Scientist: The target is the sulfur carrier subunit of molybdopterin synthase from Betaproteobacteria, and the binder is a helical minibinder.

The target sequence is MLHILYFGHLVDALGTASEDFELPQTQTTVAGLCAILAERGAVWHEALIGNKSLKITVNKQFVDTDNLLKDGDEVAFVAFMVG

The starting binder is SFEAFDRLESLVEEMMEEEGIDEEQFDKIKELILKILEIIKKESLGRKLRRILGNIYGTAYMAVYDKNYSNEEFKKDIEENYEKYVKLAKELEQ

Co-folded model of the target and the binder:
């Protein structure tokens, strides 16, 4: 399970500040996670794929989208730009 | 519901007066904001408040974990969002 946190305008846009997420595979990257979450709908896609100002952390360290994820990781999505 | 808001207000005002925040202060603000977000989940005015709380929550996170986020930026951002919070709280009293 991942523990996902949403900060900034994402809280209103996505309707939640956190969730637990089951990894579908052991080779899921941050980019893979964003793609899966974006499939939920247009708002999710714009927030996580379309937002060039999005910052992402894994275990409180800012990372690039090719970072691998494992069970127990905390993933934070931070966006302050209002669309 | 009102107790959580009072605690949040006290903590945010403390954050605005101090020279920065640490992980303990962030953990406290996180707990309170998550409680309040659950309380307001179905309220019609909840969208404005969720945006304000999301920004406060995010500025606190950045203040602790983003080395490029200055204390001056933190003070500016937190003060702007708290001002919006106070205005919204007064509207709700009507």
């Amino acid at each position: 399970m991942l523990h996902i946190l949403y900060f900034g305008h994402l809280v209103d846009a996505l309707g939640t500040a956190s969730e637990d997420f089951e990894l579908p595979q052991t080779q899921t990257t941050v980019a893979g996670l964003c793609a899966i979450l974006a499939e939920r709908g247009a708002v999710w896609h714009e927030a996580l794929i379309g937002n060039k100002s999005l910052k992402i952390t894994v275990n409180k360290q800012f990372v690039d989208t090719d970072n691998l994820l494992k069970d127990g990781d905390e993933v934070a999505f931070v966006a302050f730009m209002v669309g | 519901s009102f107790e959580a808001f009072d605690r949040l207000e006290s903590l945010v005002e403390e954050m605005m007066e101090e020279e920065g925040i640490d992980e303990e202060q962030f953990d406290k603000i996180k707990e309170l904001i998550l409680k309040i977000l659950e309380i307001i989940k179905k309220e019609s005015l909840g969208r404005k408040l969720r945006r304000i709380l999301g920004n406060i929550y995010g500025t606190a996170y950045m203040a602790v974990y983003d080395k490029n986020y200055s204390n001056e930026e933190f003070k500016k951002d937190i003060e702007e969002n708290y001002e919006k919070y106070v205005k919204l709280a007064k509207e709700l009293e009507q």

Where is the site?

Colleague: It spans the target's strand residues Phe7, Lys55, Thr57, Ala76 and Val78, helix residues His9, Val11 and Asp12, and loop residues including Gly8, Lys60, Phe62 and Phe80. All structures and binding changes here are computed, and none is confirmed by measurement.

Scientist: Each round mutates the parent, the best binder so far. What about methionine in place of Phe26, valine in place of Tyr57 and asparagine in place of Tyr61?

Colleague: All three original rings lie against the target's Phe7. Tyr61 also meets its Ala76 and Val78 and hydrogen-bonds to its Thr57. The modelled interaction gets much weaker, with no reliable placement of the binder. Losing so much aromatic surface probably hurts, but the mutations cannot be judged separately.

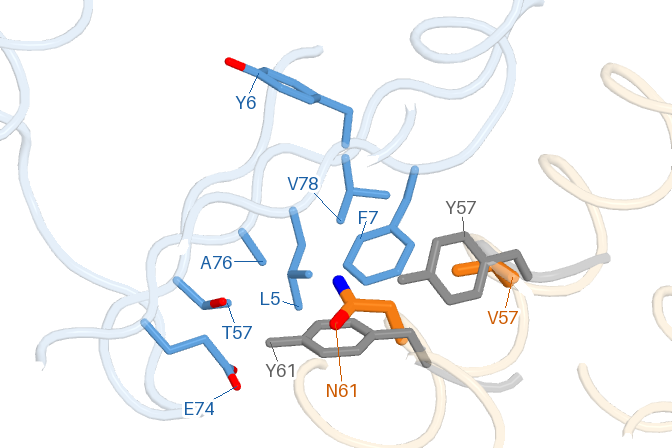
Asparagine in place of Tyr61 and valine in place of Tyr57 near the target's Phe7 and Thr57, with old side chains gray, new ones orange and target residues blue. Dashes in these pictures mark polar contacts in a single prediction; only those that persist from model to model count as bonds in the text.

Scientist: And phenylalanine in place of Leu37?

Colleague: Leu37 rests against the target's Val11. This mutation greatly weakens the modelled interaction and leaves the binding position uncertain. The ring may be too bulky for a space that suits leucine.

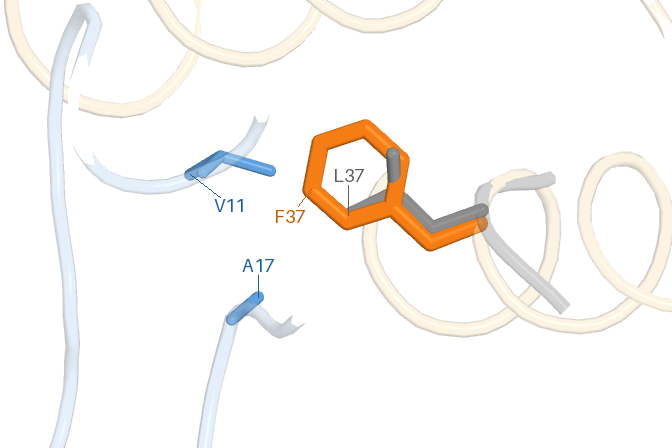
Phenylalanine in place of Leu37, overlaid on the parent's pose, by the target's Val11 and Ala17.

Scientist: What does aspartate in place of Glu19 do?

Colleague: Glu19 sits in a binder loop, without lasting target contact. The modelled interaction gets weaker. Aspartate makes no contact either, so the interface offers no explanation.

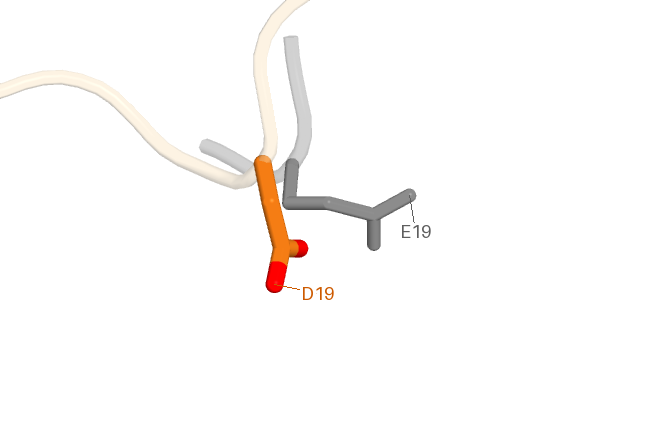
Aspartate in place of Glu19, with no target residue close enough to draw.

Scientist: How about tyrosine in place of Thr59, with valine in place of Ile78?

Colleague: Thr59, on the binder's third helix, touches the target's Phe80, while Ile78 in the fourth helix has no regular partner on the target. The modelled interaction gets stronger, and this becomes the parent. Tyr59 still meets Phe80, plausibly offering it more surface, though the valine could contribute without touching the target.

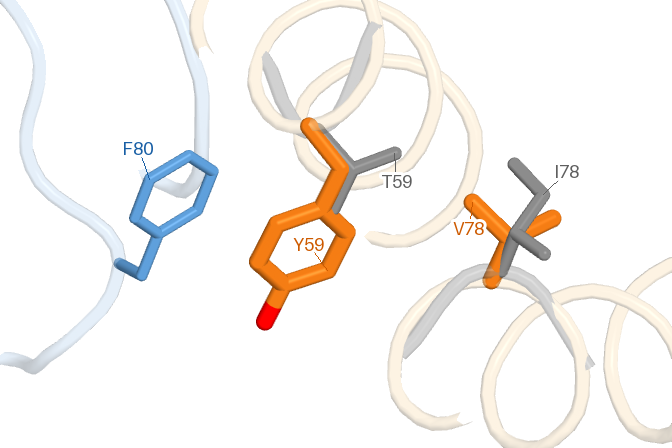
Tyrosine in place of Thr59 and valine in place of Ile78, with the target's Phe80.

Scientist: Suppose we have methionine in place of Arg50, serine in place of Asn55 and asparagine in place of Asp66?

Colleague: Arg50 forms a salt bridge with the target's Asp12, and Asn55 grazes its Gly8, His9 and Phe80. Asp66 bridges to its Lys55 and touches its Phe62. The result is a much weaker modelled interaction. Met50 reaches the target's Val11, Asp12 and Gly15, Ser55 slips away from His9, and Asn66 keeps only Phe62. The binder's Arg47 trades packing against Asp12 for a hydrogen bond to its backbone. Losing both charge pairs together may be the cost.

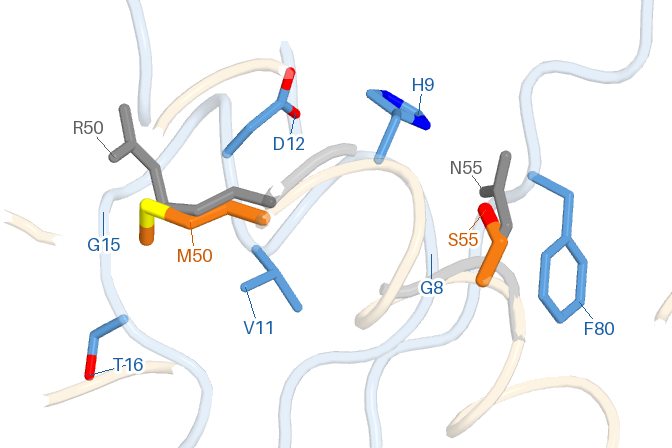
Methionine in place of Arg50 and serine in place of Asn55, near the target's Gly8, Val11, Asp12 and Gly15.

Scientist: What about tyrosine in place of Phe26?

Colleague: Phe26, in the second helix, leans on the target's Phe7. The modelled interaction weakens. Tyrosine only brushes Phe7 and the target's Leu5, so its hydroxyl may disturb the fit in this parent.

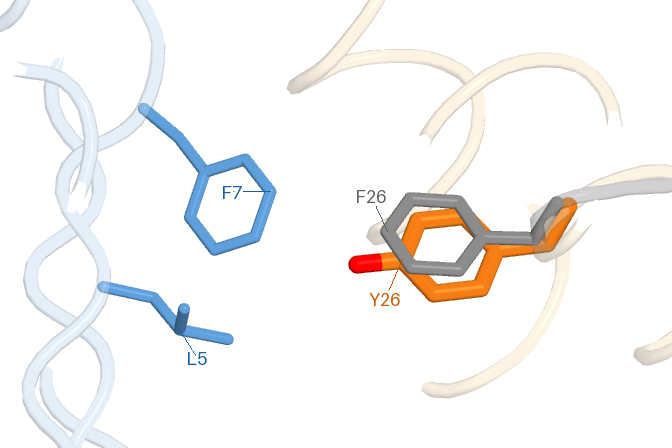
Tyrosine in place of Phe26, beside the target's Leu5 and Phe7.

Scientist: And asparagine in place of Glu23, methionine in place of Phe26 and arginine in place of Tyr61?

Colleague: Glu23 skims the target's Lys60, Phe26 meets its Phe7, and Tyr61 covers the strand surface around its Thr57. The modelled interaction gets far weaker, and no dependable pose emerges. Arginine would put charge on a largely nonpolar patch, though the other mutations may share the blame.

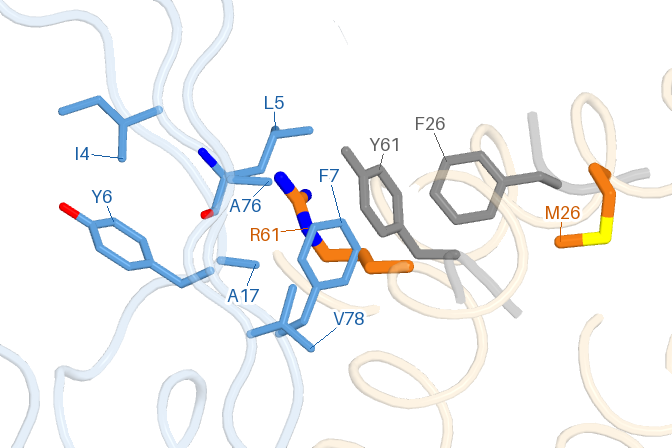
Arginine in place of Tyr61 and methionine in place of Phe26, overlaid on the parent's pose, near the target's Phe7, Ala76 and Val78.

Scientist: What happens with isoleucine in place of Lys30, proline in place of Leu34 and arginine in place of Tyr57?

Colleague: Lys30 and Leu34 lightly touch the target's Leu5 and Ala17 respectively, and Tyr57 contacts its Phe7. The modelled interaction becomes much weaker, with the binder's placement unresolved. Proline could break the second helix, and arginine may be a poor neighbour for Phe7.

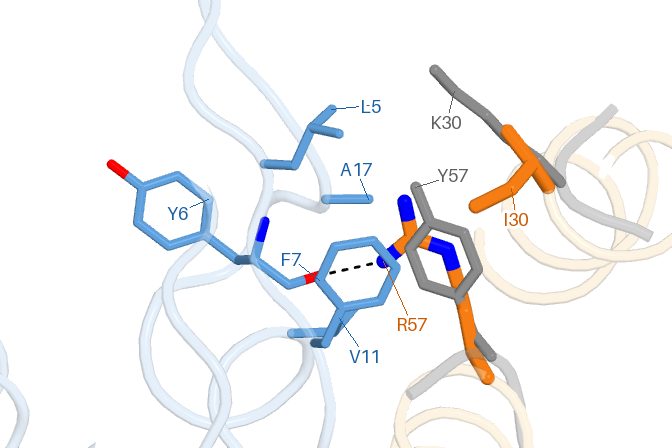
Arginine in place of Tyr57 and isoleucine in place of Lys30, near the target's Leu5 and Phe7.

Scientist: How does isoleucine in place of Gly58 fare?

Colleague: Gly58 faces the target's Phe7, Gly8 and Phe80, making only faint contact. The modelled interaction weakens sharply, and the pose is unreliable. Faint contact need not mean spare room: glycine probably lets the third helix lie close.

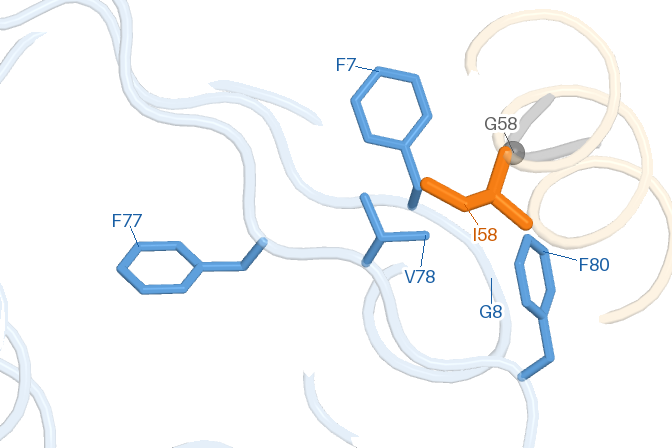
Isoleucine in place of Gly58, overlaid on the parent's pose, by the target's Phe7, Gly8 and Phe80.

Scientist: And histidine in place of Gly54?

Colleague: The backbone of Gly54 hydrogen-bonds to that of the target's Gly8. Here the modelled interaction gets much weaker, without a trustworthy bound arrangement. A bulky side chain likely holds the backbones apart.

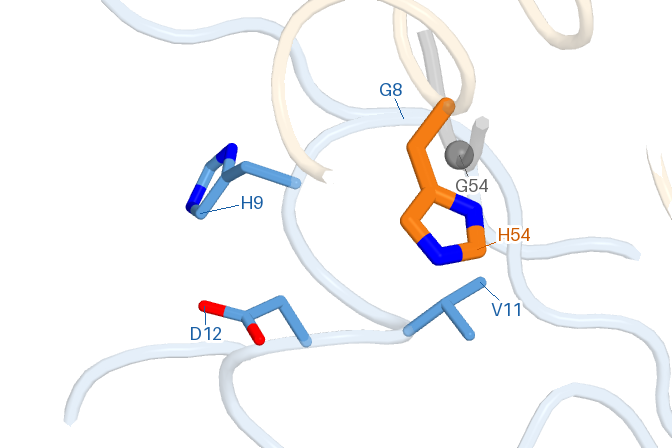
Histidine in place of Gly54, near the target's Gly8, His9, Val11 and Asp12.

Scientist: What about valine in place of Ile52?

Colleague: Ile52 is in the third helix but makes no consistent target contact. The modelled interaction strengthens, so valine is carried forward. It also stays off the target, and the contacts leave the gain unexplained.

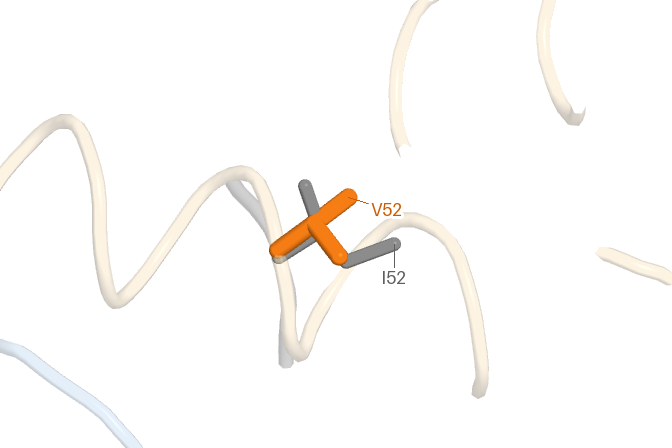
Valine in place of Ile52, with no target residue close enough to draw.

Scientist: Take histidine in place of Tyr61 and isoleucine in place of Asp66. What then?

Colleague: Tyr61 spans the target's Phe7, Thr57, Ala76 and Val78, while Asp66 pairs with its Lys55 and touches its Phe62. The pair makes the modelled interaction far weaker, and the binder finds no convincing position. Histidine has less reach than tyrosine and isoleucine cannot form a salt bridge, so either could matter.

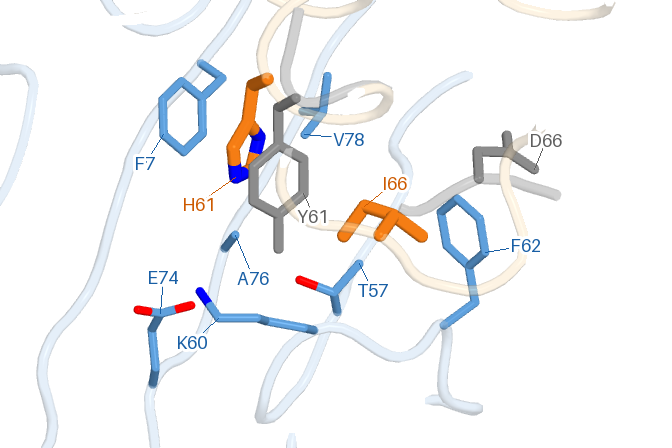
Histidine in place of Tyr61 and isoleucine in place of Asp66, near the target's Phe7, Thr57 and Phe62.

Scientist: What about valine in place of each of Ile33, Glu80 and Ala89, plus asparagine in place of Glu43?

Colleague: These lie in the binder's second and fourth helices, and none keeps in touch with the target. The modelled interaction gets stronger, and all four enter the parent. The replacements add no steady contacts. An effect on the binder's fold or charge is possible, but no single mutation can be credited.

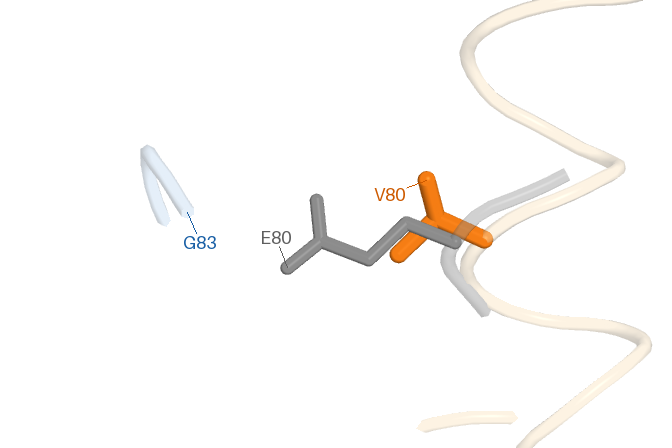
Valine in place of Glu80, with the target's Gly83.

Scientist: And methionine in place of Leu34, tryptophan in place of Arg51 and glutamate in place of Asp66?

Colleague: Leu34 grazes the target's Ala17 and Ser18. Arg51 and Asp66 form salt bridges with its Asp12 and Lys55 respectively. Together they give a weaker modelled interaction. Met34 settles against Ala17, Trp51 meets the target's His9 and Met81, and Glu66 retains its Phe62. But both bridges vanish, as does the packing of the binder's Arg47 against Asp12, and the new contacts apparently fail to compensate.

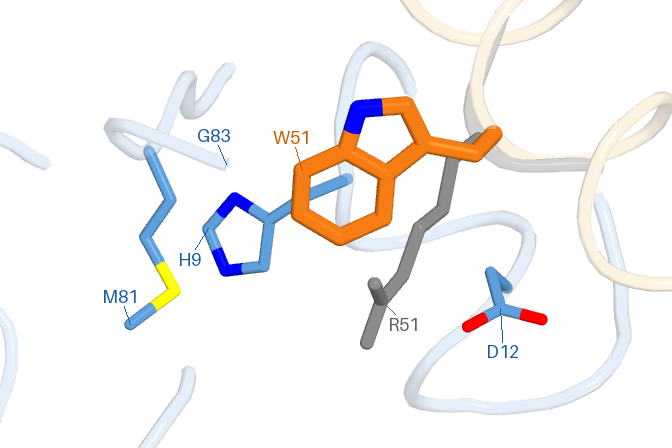
Tryptophan in place of Arg51, near the target's His9, Asp12 and Met81.

Scientist: What comes of tyrosine in place of both Phe26 and Arg50, with alanine in place of Tyr57?

Colleague: Phe26 and Tyr57 touch the target's Phe7, and Arg50 bridges to its Asp12. The modelled interaction grows stronger, making this the parent. Tyr26 and Ala57 both contact Phe7. Tyr50 gives up the bridge but covers the target's Val11, Asp12 and Gly15, while the binder's Arg47 loosens from Asp12. Tyr26 hurt on its own earlier, so perhaps alanine makes room for it, or the other mutations outweigh its cost.

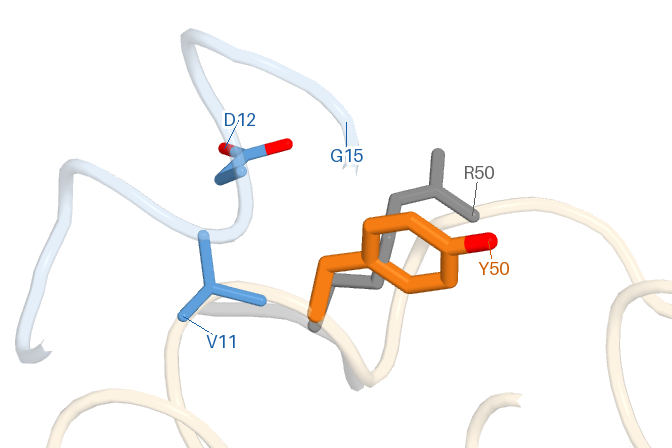
Tyrosine in place of Arg50, by the target's Val11, Asp12 and Gly15.

Scientist: How about histidine in place of Arg51 and leucine in place of Gly54?

Colleague: Arg51 now touches the target's His9 while bridging to its Asp12, and Gly54 bonds to the backbone of its Gly8. The modelled interaction gets much weaker, with no credible pose. That fits the crowding suspected earlier at position 54, though losing arginine may add to it.

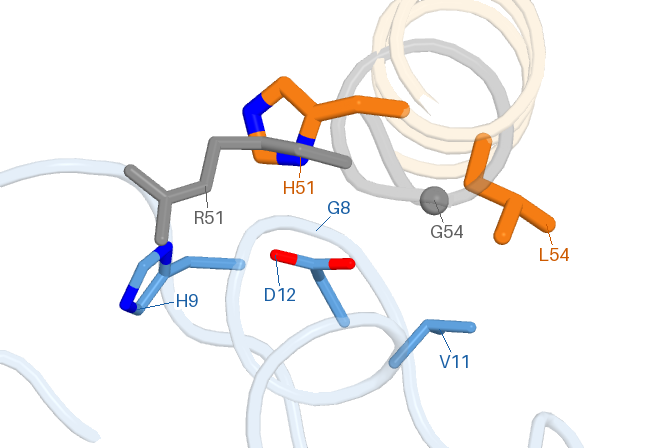
Histidine in place of Arg51 and leucine in place of Gly54, near the target's Gly8, His9 and Asp12.

Scientist: And tryptophan in place of Tyr50?

Colleague: Tyr50 lies across the target's Val11, Asp12 and Gly15. With tryptophan, the modelled interaction weakens. It touches the same residues, so the contacts do not say why, but the larger ring may fit less well.

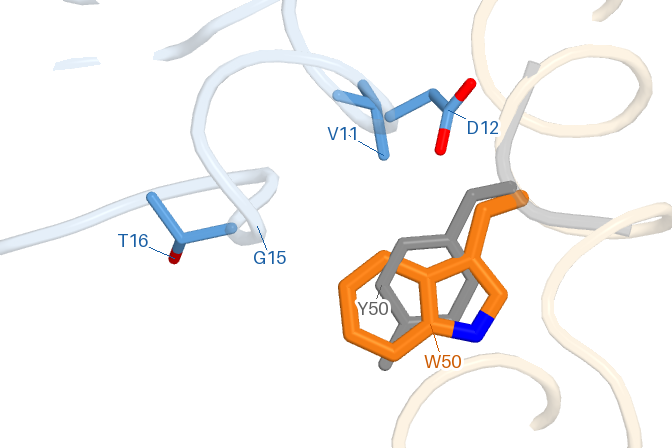
Tryptophan in place of Tyr50, by the target's Val11, Asp12 and Gly15.

Scientist: What does serine in place of Arg47 do?

Colleague: Arg47, in a binder loop, by now just brushes the target's Asp12 and Gly15. The modelled interaction is essentially unchanged, and the parent stays. Serine still grazes Asp12, suggesting that arginine adds little here.

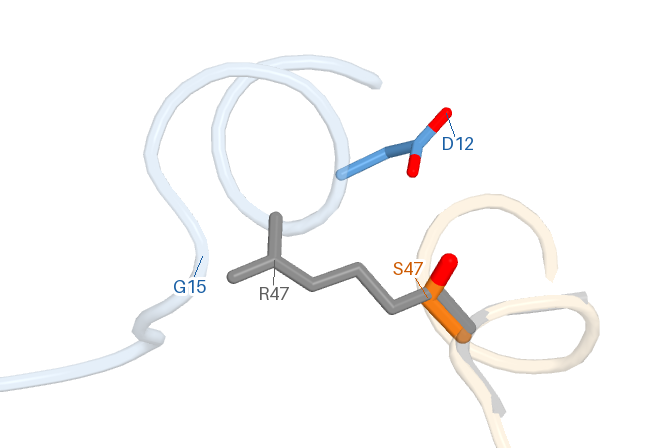
Serine in place of Arg47, near the target's Asp12 and Gly15.

Scientist: Which design is best overall?

Colleague: The one that gained Tyr26, Tyr50 and Ala57, on top of Tyr59, Val78, Val52, Val33, Asn43, Val80 and Val89. Its modelled interaction is much stronger than the starting binder's, and its interface is confidently predicted.

Its sequence is SFEAFDRLESLVEEMMEEEGIDEEQYDKIKELVLKILEIIKKNSLGRKLYRVLGNIAGYAYMAVYDKNYSNEEFKKDVEVNYEKYVKLVKELEQ

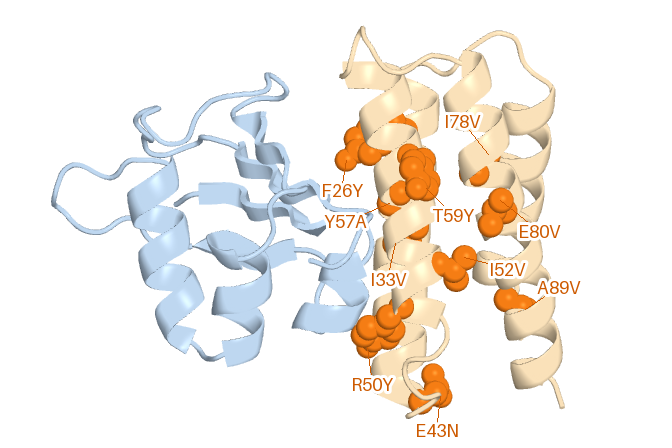
The final complex, with the target pale blue, the binder pale orange and side chains that differ from the start as orange spheres.

Scientist: So what does this target want from a binder?

Colleague: The predictions favor a close-lying third helix, with glycine at binder positions 54 and 58 and leucine nearby at 37 against the target's Val11. Around these, they favor the binder's Tyr61 over the strands, Tyr59 against the target's Phe80, Tyr50 beside its Val11, and Tyr26 together with Ala57 at its Phe7. Binder Arg51 and Asp66 pair with the target's Asp12 and Lys55. Support for all those rings and charges comes mostly from combined mutations. The binder's Met62, against the target's Phe62, Val78 and Phe80, and Tyr65, against its Lys60, also carry the interface but are never varied. The predictions disfavor bulk at 54 and 58, phenylalanine at 37, tryptophan at 50, and combinations that remove Tyr61, Arg51 or Asp66.